# Designing a minibinder against an FG-GAP repeat protein

Our target was an FG-GAP repeat protein from Alteromonadales.

Target sequence: MAEDGANTDIFGVRVALFGDTALISARRDDIEGVGADAGSAYIFERRKDKWTQTQKLVAPDGKADDRFARGVALNKDTALISAMHHDANGINTGALYVFKKQLGQWRFTSKVVASDGASEDRFGWNVALTDNTAIIASPHRDENGNASGAAYIQDFPD

Starting binder: MERNMRKLEFSFEQDGDRGLLRIRDVDTDESWTFWFPPLSEDDFDENAMNYLVRHALPYARAMRRR

Predicted complex (target, then binder):
Amino acid sequence: MAEDGANTDIFGVRVALFGDTALISARRDDIEGVGADAGSAYIFERRKDKWTQTQKLVAPDGKADDRFARGVALNKDTALISAMHHDANGINTGALYVFKKQLGQWRFTSKVVASDGASEDRFGWNVALTDNTAIIASPHRDENGNASGAAYIQDFPD
Amino acid sequence: MERNMRKLEFSFEQDGDRGLLRIRDVDTDESWTFWFPPLSEDDFDENAMNYLVRHALPYARAMRRR
């Protein structure tokens, strides 16, 4: 089995931690003006041992059922947040949204899609970021329950 | 500054006793295999992807130095 604990995966909630910042997923949030299960992510900051919600992040082009924040990853100045049901190049192609910390605020800067993306790829089903290197998974399962697919390596330099 | 996305292909095969994760770099055609304990059906997708990421990330960092 995996090492000790994906305690970050409670009831479908994904959490990414870096220093005094936490990024918490709510992929089934309904967003006013957008629709059901559009999804959001929340930034919490720790000050004097107290965690306070400081931002709510949503996809700028989000739609119902996008499940924004299915995957989350965080480092010092970059937050990667995926929407695996986003219809980038076909239904449920998936997309990754890049937020940068600028003047104390996390701001959307770019959307990343797989250049060979296709319907049902669900790019961003899982996302990890270490230093400036990210892995973004696009899995699928066959009728026998075997999983396969692609994983994309992307750098996010300062 | 140009960003190029490198692609890995992966597959999981699982029987009742163990699973096999295969990863292949589509550019270099290098591949690796990793064994893992059998995963329950209820947690399979999450745990399989966690294994994938855990094994792919160190490789990705090492490959950047080639």

Nothing was measured in a lab: every structure and every outcome was a computational prediction.

## 1. Positions 45 and 46

We began in the binder's helix, with leucine in place of Asp45 and aspartate in place of Glu46. With these mutations, the binder was predicted to bind better, and the candidate became the running best.

Leu45 gave up a salt bridge to the target's Arg141, but packed against that arginine and Pro139 as well as Trp125. Asp46 kept the salt bridges to target Arg14 and Arg70, hydrogen-bonded to Trp125, and no longer sat close to the negative Asp9. Fuller packing, less repulsion, or both may have helped.

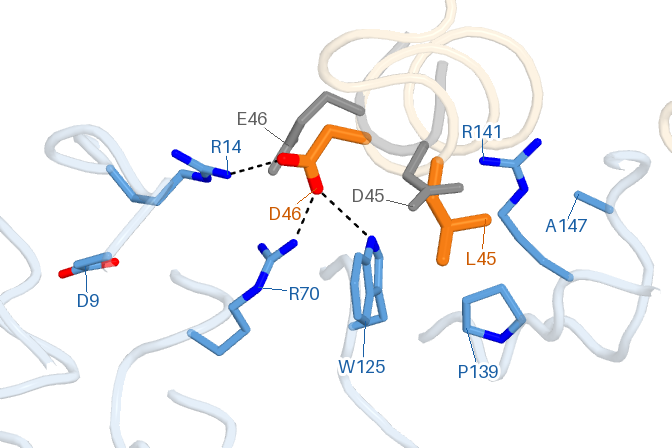
Leu45 and Asp46 near target Arg14, Arg70, Trp125 and Arg141, with old side chains gray, new ones orange and target residues blue. Dashes in these pictures mark polar contacts in a single prediction; only those that persist from model to model count as bonds in the text.

## 2. Positions 12, 13 and 65

Next came asparagine in place of Phe12, methionine in place of Glu13 and lysine in place of Arg65. Predicted affinity fell far below that of the running best.

The binder's first strand paired with a target strand, and one end of that pairing loosened. Position 12 lost its backbone hydrogen bond to target Ala147, while binder residues 13 and 14 let go of target Asn146. Position 65 had no lasting contact either way, so the strand was the likelier cause.

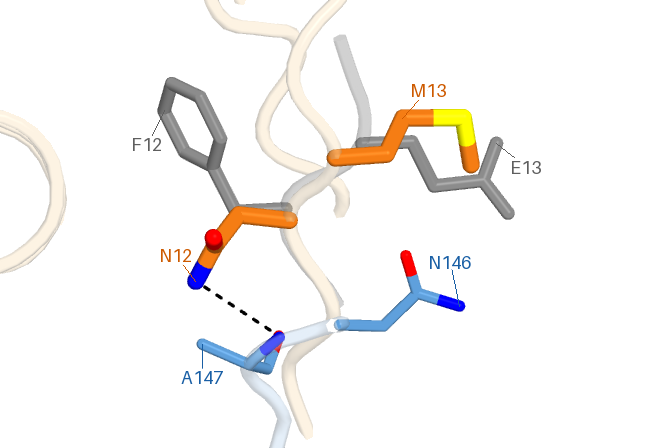
Asparagine in place of Phe12 and methionine in place of Glu13, beside target Asn146 and Ala147.

## 3. Positions 1, 2 and 30

This candidate had glutamate in place of Met1, arginine in place of Glu2 and aspartate in place of Glu30. It was expected to bind about as avidly as the running best, and was not kept.

None of the original residues held the target steadily. Afterwards, Glu1 only brushed target Ser110, Lys111 and Val112, and the binder's Met5 left that valine at no evident cost.

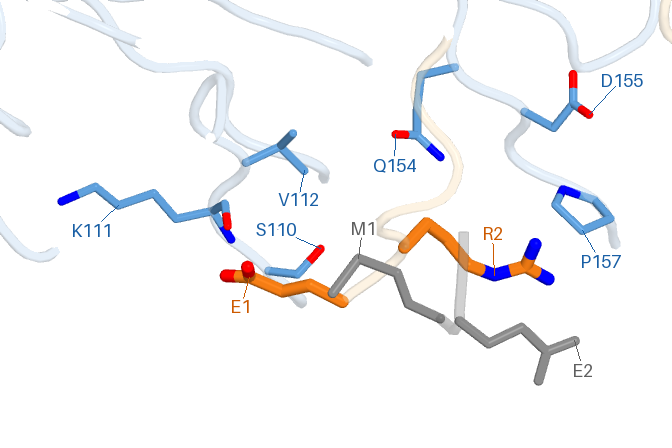
Glutamate in place of Met1 and arginine in place of Glu2, with the old binder overlaid on the new pose, near target Ser110, Lys111 and Val112.

## 4. Positions 7 and 44

What about arginine in place of Lys7 and threonine in place of Phe44? Binding would probably be severely compromised, according to the prediction.

Arginine did what lysine had done, pairing with target Asp116 and lying against Ala150 and Tyr152. The small threonine, however, hardly reached target Arg141, on which the phenylalanine had rested, and the binder's Glu41 lost its salt bridge to that arginine. This suggested trouble at position 44, although neither mutation was tested alone.

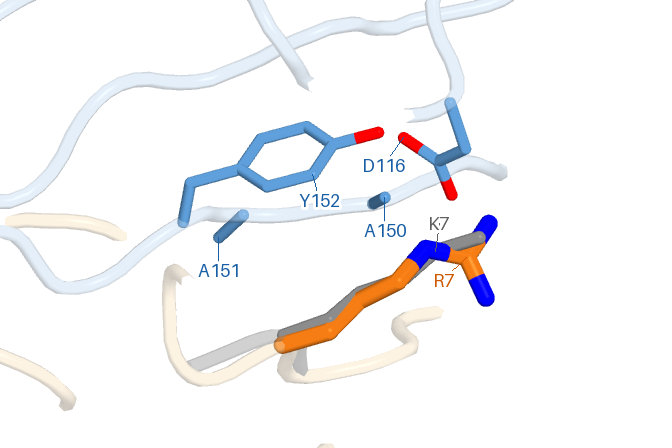
Arginine in place of Lys7, with target Asp116, Ala150 and Tyr152.

## 5. Positions 5, 10 and 61

With glutamine in place of Met5, tyrosine in place of Phe10 and glutamate in place of Arg61, binding was expected to decrease relative to the running best.

Gln5 traded packing on target Val112, Ala114 and Phe123 for hydrogen bonds. Tyr10 bonded to the backbone of target Ser138 but left Pro139, and the charge reversal at position 61 removed a salt bridge to target Asp131. Polar groups must shed water to bond at an interface, which may be why the gains did not cover the losses.

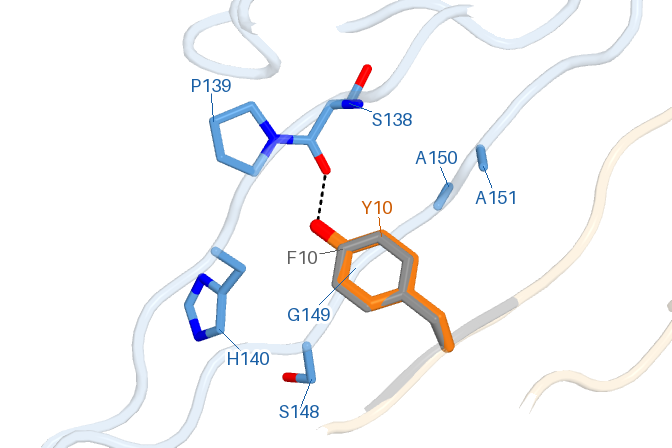
Tyrosine in place of Phe10, near target Ser138, Pro139 and Gly149.

## 6. Positions 11 and 52

Given glycine in place of Ser11 and proline in place of Leu52, the binder was predicted to bind far worse.

Position 11 only grazed the target before and after. Leu52 had rested on target Ala151, and proline lost that contact. The binder's own fold may also have suffered, since proline interrupts a helix's hydrogen bonding and glycine makes a strand more flexible.

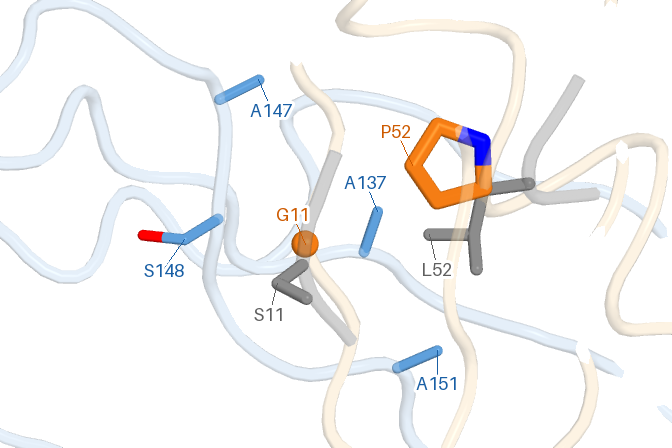
Glycine in place of Ser11 and proline in place of Leu52, with target Ala147, Ser148 and Ala151.

## 7. Positions 50 and 60

Here we had aspartate in place of Asn50 and valine in place of Ala60. The candidate's computed affinity decreased.

Asn50 had hydrogen-bonded to target Asn126; aspartate, which lacks the amide's donor group, scarcely touched it. Valine, despite being larger than alanine, lost the contact with target Ile153. Its branched side chain may have suited the helix less well.

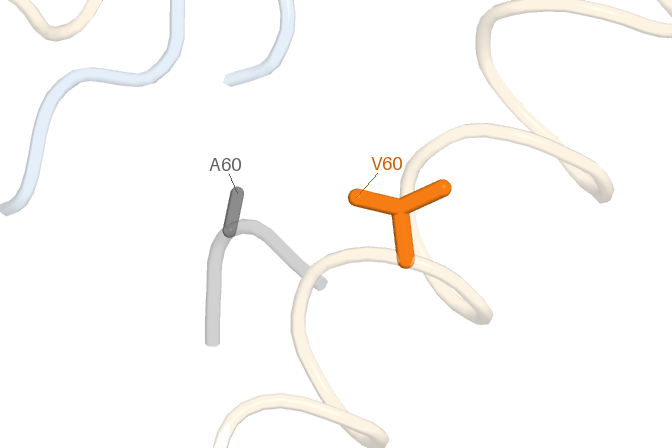
Valine in place of Ala60, with the old binder overlaid on the new pose and no target residue near enough to draw.

## 8. Positions 7, 52 and 61

Then came alanine in place of Lys7, alanine in place of Leu52 and phenylalanine in place of Arg61. This mutant was expected to bind much less avidly than the running best.

The prediction could not place the binder reliably, so its new contacts were unknown. The old side chains had supplied salt bridges to target Asp116 and Asp131 and packing on Ala151. Removing such scattered anchors together was plausibly too much.

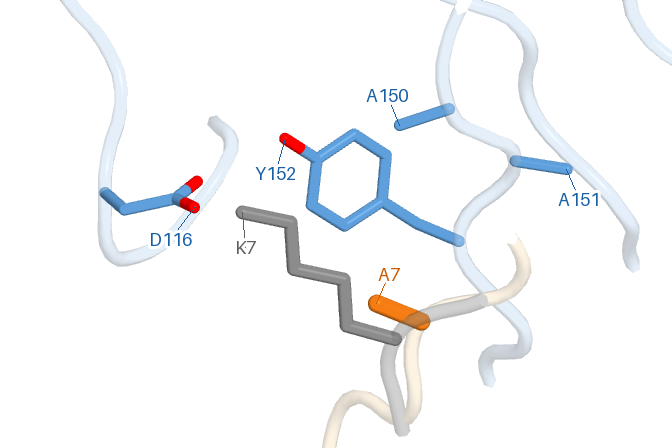
Alanine in place of Lys7, with target Asp116, Ala150 and Tyr152.

## 9. Positions 13 and 44

With aspartate in place of Glu13 and methionine in place of Phe44, the prediction was that binding would probably be compromised.

Asp13 stayed against target Asn146 and added a hydrogen bond to it. Met44, though, settled on target Gly145 and Asn146 instead of Arg141, and the binder's Leu45 also left that arginine. A flat aromatic ring may cover an arginine better than a flexible chain does.

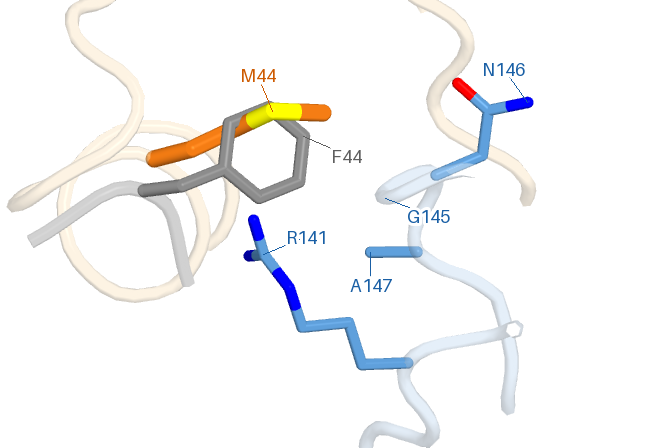
Methionine in place of Phe44, near target Arg141, Gly145 and Asn146.

## 10. Positions 13, 52 and 64

Once the binder had alanine in place of Glu13, tyrosine in place of Leu52 and tyrosine in place of Arg64, binding was expected to drop far below the running best.

Ala13 kept little contact with target Asn146. Tyr64 packed on target Thr133, Ile153 and Asp155, but lacked arginine's hydrogen bond to Thr133 and its positive charge. Tyr52 still met target Ala151. These modest changes did not clearly explain so large a drop.

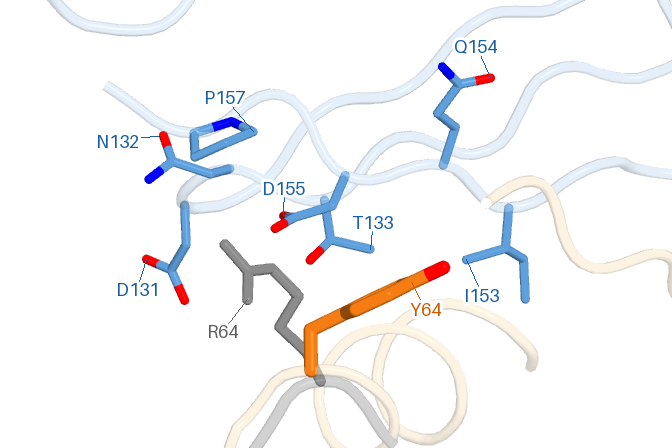
Tyrosine in place of Arg64, among target Thr133, Ile153 and Asp155.

## 11. Positions 6 and 10

With threonine in place of Arg6 and lysine in place of Phe10, the binder was predicted to bind much worse.

Thr6 preserved the backbone bond and packing with target Ile153. Lys10 kept its backbone pairing with target Gly149 and bonded to the backbone of Ser138, but lost the ring's packing on Pro139 and Ser148, and the binder shifted on the target. As with tyrosine earlier, reaching Ser138 seemed a poor exchange for covering Pro139.

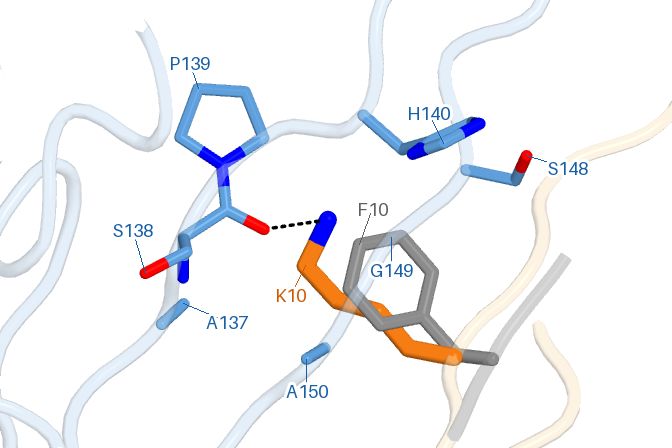
Lysine in place of Phe10, near target Ser138, Pro139 and Gly149.

## 12. Positions 45, 46 and 49

Back in the helix, we had phenylalanine in place of Leu45, isoleucine in place of Asp46 and arginine in place of Met49. Modelled affinity decreased sharply.

Phe45 still lay against target Trp125 and Pro139. But Ile46 gave up the salt bridges to target Arg14 and Arg70, and Arg49 brought a positive charge close to that same Arg14. Attraction to this basic patch had apparently turned into repulsion.

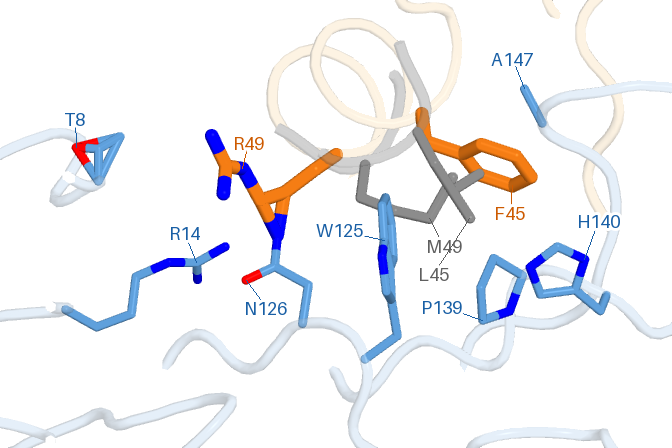
Arginine in place of Met49 and phenylalanine in place of Leu45, with target Arg14, Trp125 and Pro139.

## 13. Positions 45, 60 and 63

This mutant carried asparagine in place of Leu45 and phenylalanine in place of both Ala60 and Met63. It was expected to bind far less avidly than the running best.

The polar Asn45 stayed on target Arg141 but lost Trp125 and Pro139, consistent with that surface preferring a hydrophobic partner. Neither phenylalanine found a lasting contact, so the extra bulk came with the loss of Ala60's packing on target Ile153.

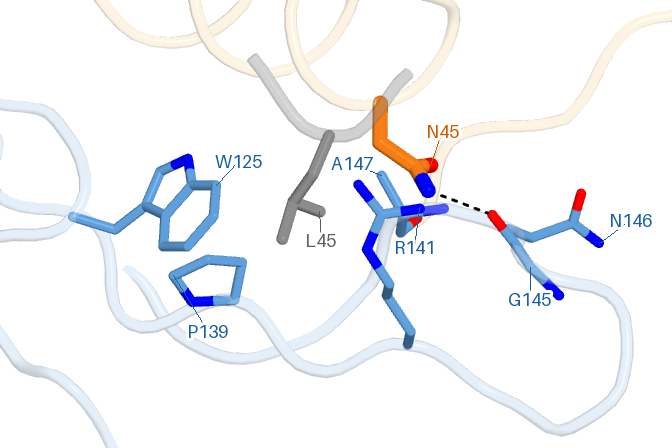
Asparagine in place of Leu45, beside target Trp125, Pro139 and Arg141.

## 14. Positions 8, 45 and 50

What if the binder had tyrosine in place of Leu8, phenylalanine in place of Leu45 and serine in place of Asn50? As modelled, binding would probably suffer.

Tyr8 kept its backbone bond to target Ala151 but stopped packing on it, and Ser50 lost the hydrogen bond to target Asn126. Phe45 retained leucine's partners and added target Ala147, yet the binder's Glu41 and Phe44 both came away from target Arg141. The larger ring may have crowded its neighbours.

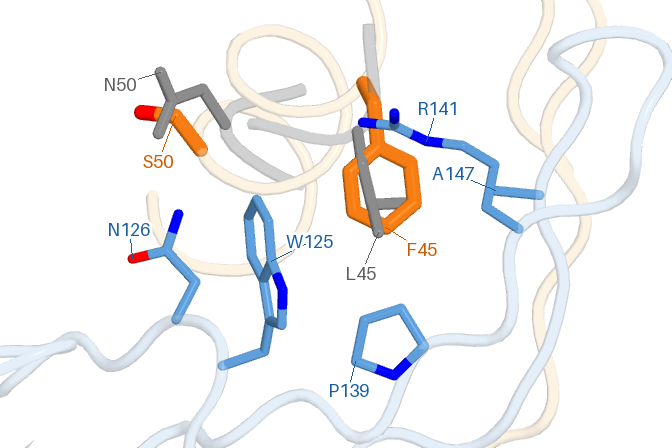
Phenylalanine in place of Leu45 and serine in place of Asn50, with target Trp125, Asn126 and Arg141.

## 15. Positions 41, 53 and 59

With leucine in place of Glu41, leucine in place of Val53 and phenylalanine in place of Tyr59, binding was expected to decrease greatly relative to the running best.

Leu41 could not keep the salt bridge to target Arg141, although the binder's Asp42 took it over. Leu53 reached beyond target Ile135 to Ala128, Leu129 and Thr130, and position 59 still had no steady contact. Meanwhile, the binder's Phe44 and Leu45 lost their packing on target Arg141. Local gains may have come at the expense of how the helix sat.

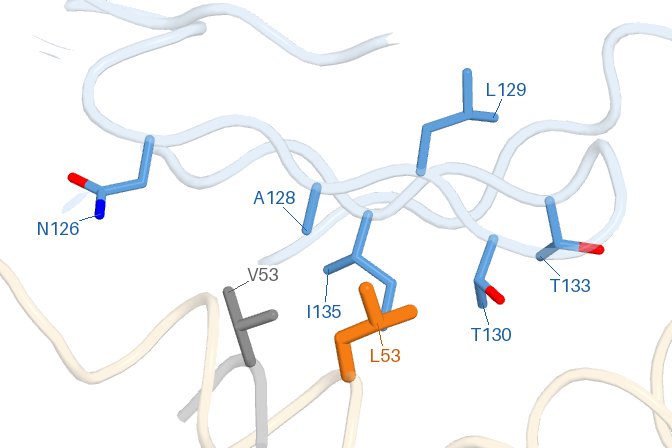
Leucine in place of Val53, near target Ala128, Leu129, Thr130 and Ile135.

## 16. Positions 11 and 12

Given valine in place of Ser11 and isoleucine in place of Phe12, the binder was predicted to bind about equally well, and the running best stood.

Val11 remained at the margin of the interface. Ile12, unlike the earlier asparagine, held the backbone bond to target Ala147, and packed there too, in keeping with isoleucine's preference for strands. The binder's Gln14 lost its bond to target Asn146 with no net penalty.

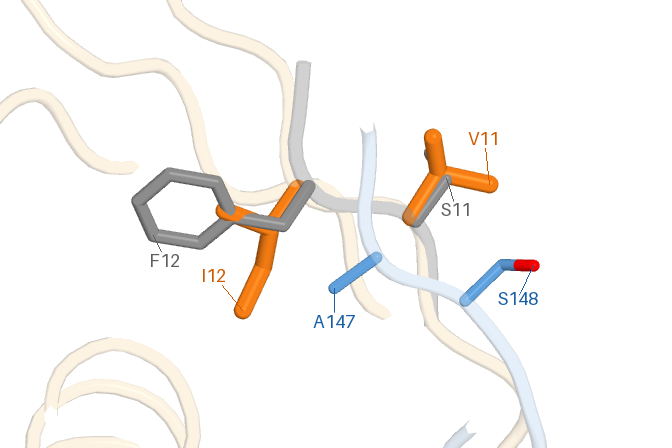
Isoleucine in place of Phe12 and valine in place of Ser11, beside target Ala147 and Ser148.

## 17. Positions 3, 4 and 12

This candidate had glycine in place of Arg3, proline in place of Asn4 and isoleucine in place of Phe12. Its predicted affinity increased, and it became the running best.

The binder's previously unengaged N-terminus now lay along the target. Gly3 made a backbone hydrogen bond to target Gln154, Glu2 paired with the backbone of target Asp155, and Met1 packed on target Gln154 and Phe156. Pro4 hardly touched anything, but its rigidity beside a flexible glycine may have steered the loop.

Ile12 behaved as in the previous candidate, which had brought no gain, so the loop mutations were the likelier cause. The improvement came despite the binder's Met49 leaving target Trp125 and its Asn50 losing the bond to target Asn126.

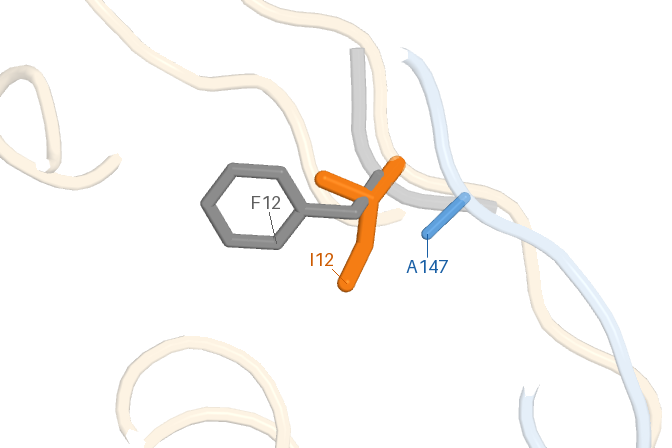
Isoleucine in place of Phe12, beside target Ala147.

## 18. Positions 1 and 14

On that background came glutamate in place of Met1 and asparagine in place of Gln14. The mutant was expected to bind less avidly than the running best.

Met1 had nestled against target Val112, Gln154 and Phe156, whereas glutamate merely brushed Pro157. Asn14 lost the backbone hydrogen bond to target Asn146. Glutamate at position 1 had been tolerated in candidate 3, when methionine had no steady partner, so the same mutation may have become costly once the loop was docked.

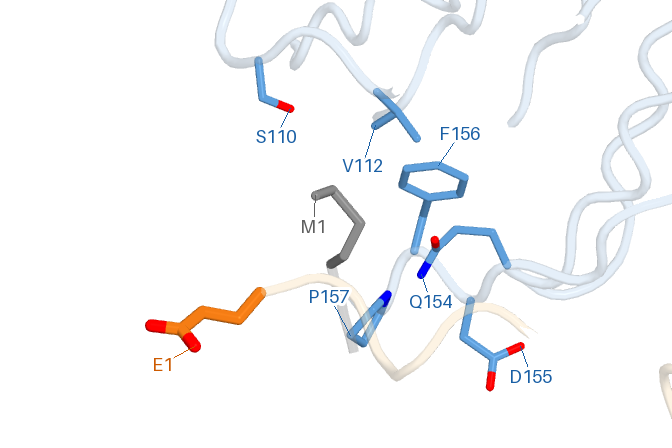
Glutamate in place of Met1, with target Val112, Gln154, Phe156 and Pro157.

## The overall best design and what the target wants

Candidate 17 was the overall best, with a confidently modelled interface and far better predicted binding than the start. It carried Gly3, Pro4, Ile12, Leu45 and Asp46.

Final binder: MEGPMRKLEFSIEQDGDRGLLRIRDVDTDESWTFWFPPLSEDDFLDNAMNYLVRHALPYARAMRRR

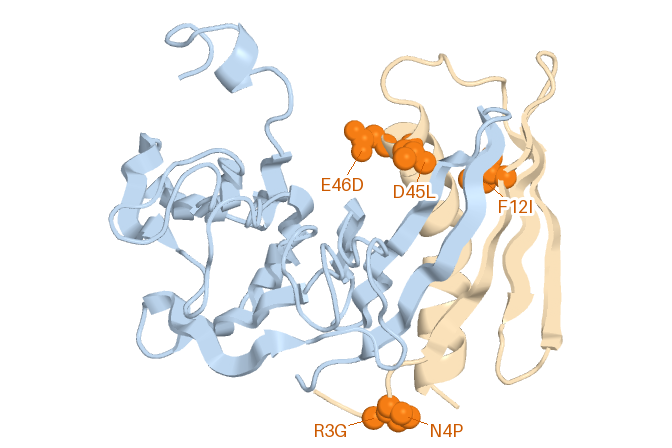
The whole final complex, with the target pale blue, the binder pale orange and side chains that differ from the start as orange spheres.

So what did this target want? Mutations always came in groups, so the lessons for single positions are inferences. First, the predictions favored a binder strand paired with the target's backbone from Ala147 to Ile153, extended to Asp155 by a loop containing glycine and proline. Along it, they favored a hydrophobic Met1, a positive residue at position 7 for target Asp116, leucine at 8, phenylalanine at 10 over target Pro139, and isoleucine or phenylalanine at 12.

Second, they favored a helix matched to the target's charges and nonpolar patches. The binder's Phe44 and Leu45, with Glu41 just before the helix, surrounded target Arg141, and the leucine also covered target Trp125. A short acid at position 46 met target Arg14 and Arg70. Binder Met49, Leu52, Val53, Leu57 and a small Ala60 formed the packing face, while Arg61 and Arg64 met target Asp131, Asp155 and Asp158.

The predictions went against candidates with polar side chains at binder positions 10, 12 or 45, a positive charge at 49, proline within the helix, extra bulk at 45, 53 or 60, or the loss of the ring at 44 or the arginine at 61. Above all, they favored adding contacts while keeping the strand pairing and the hold on target Arg141 intact.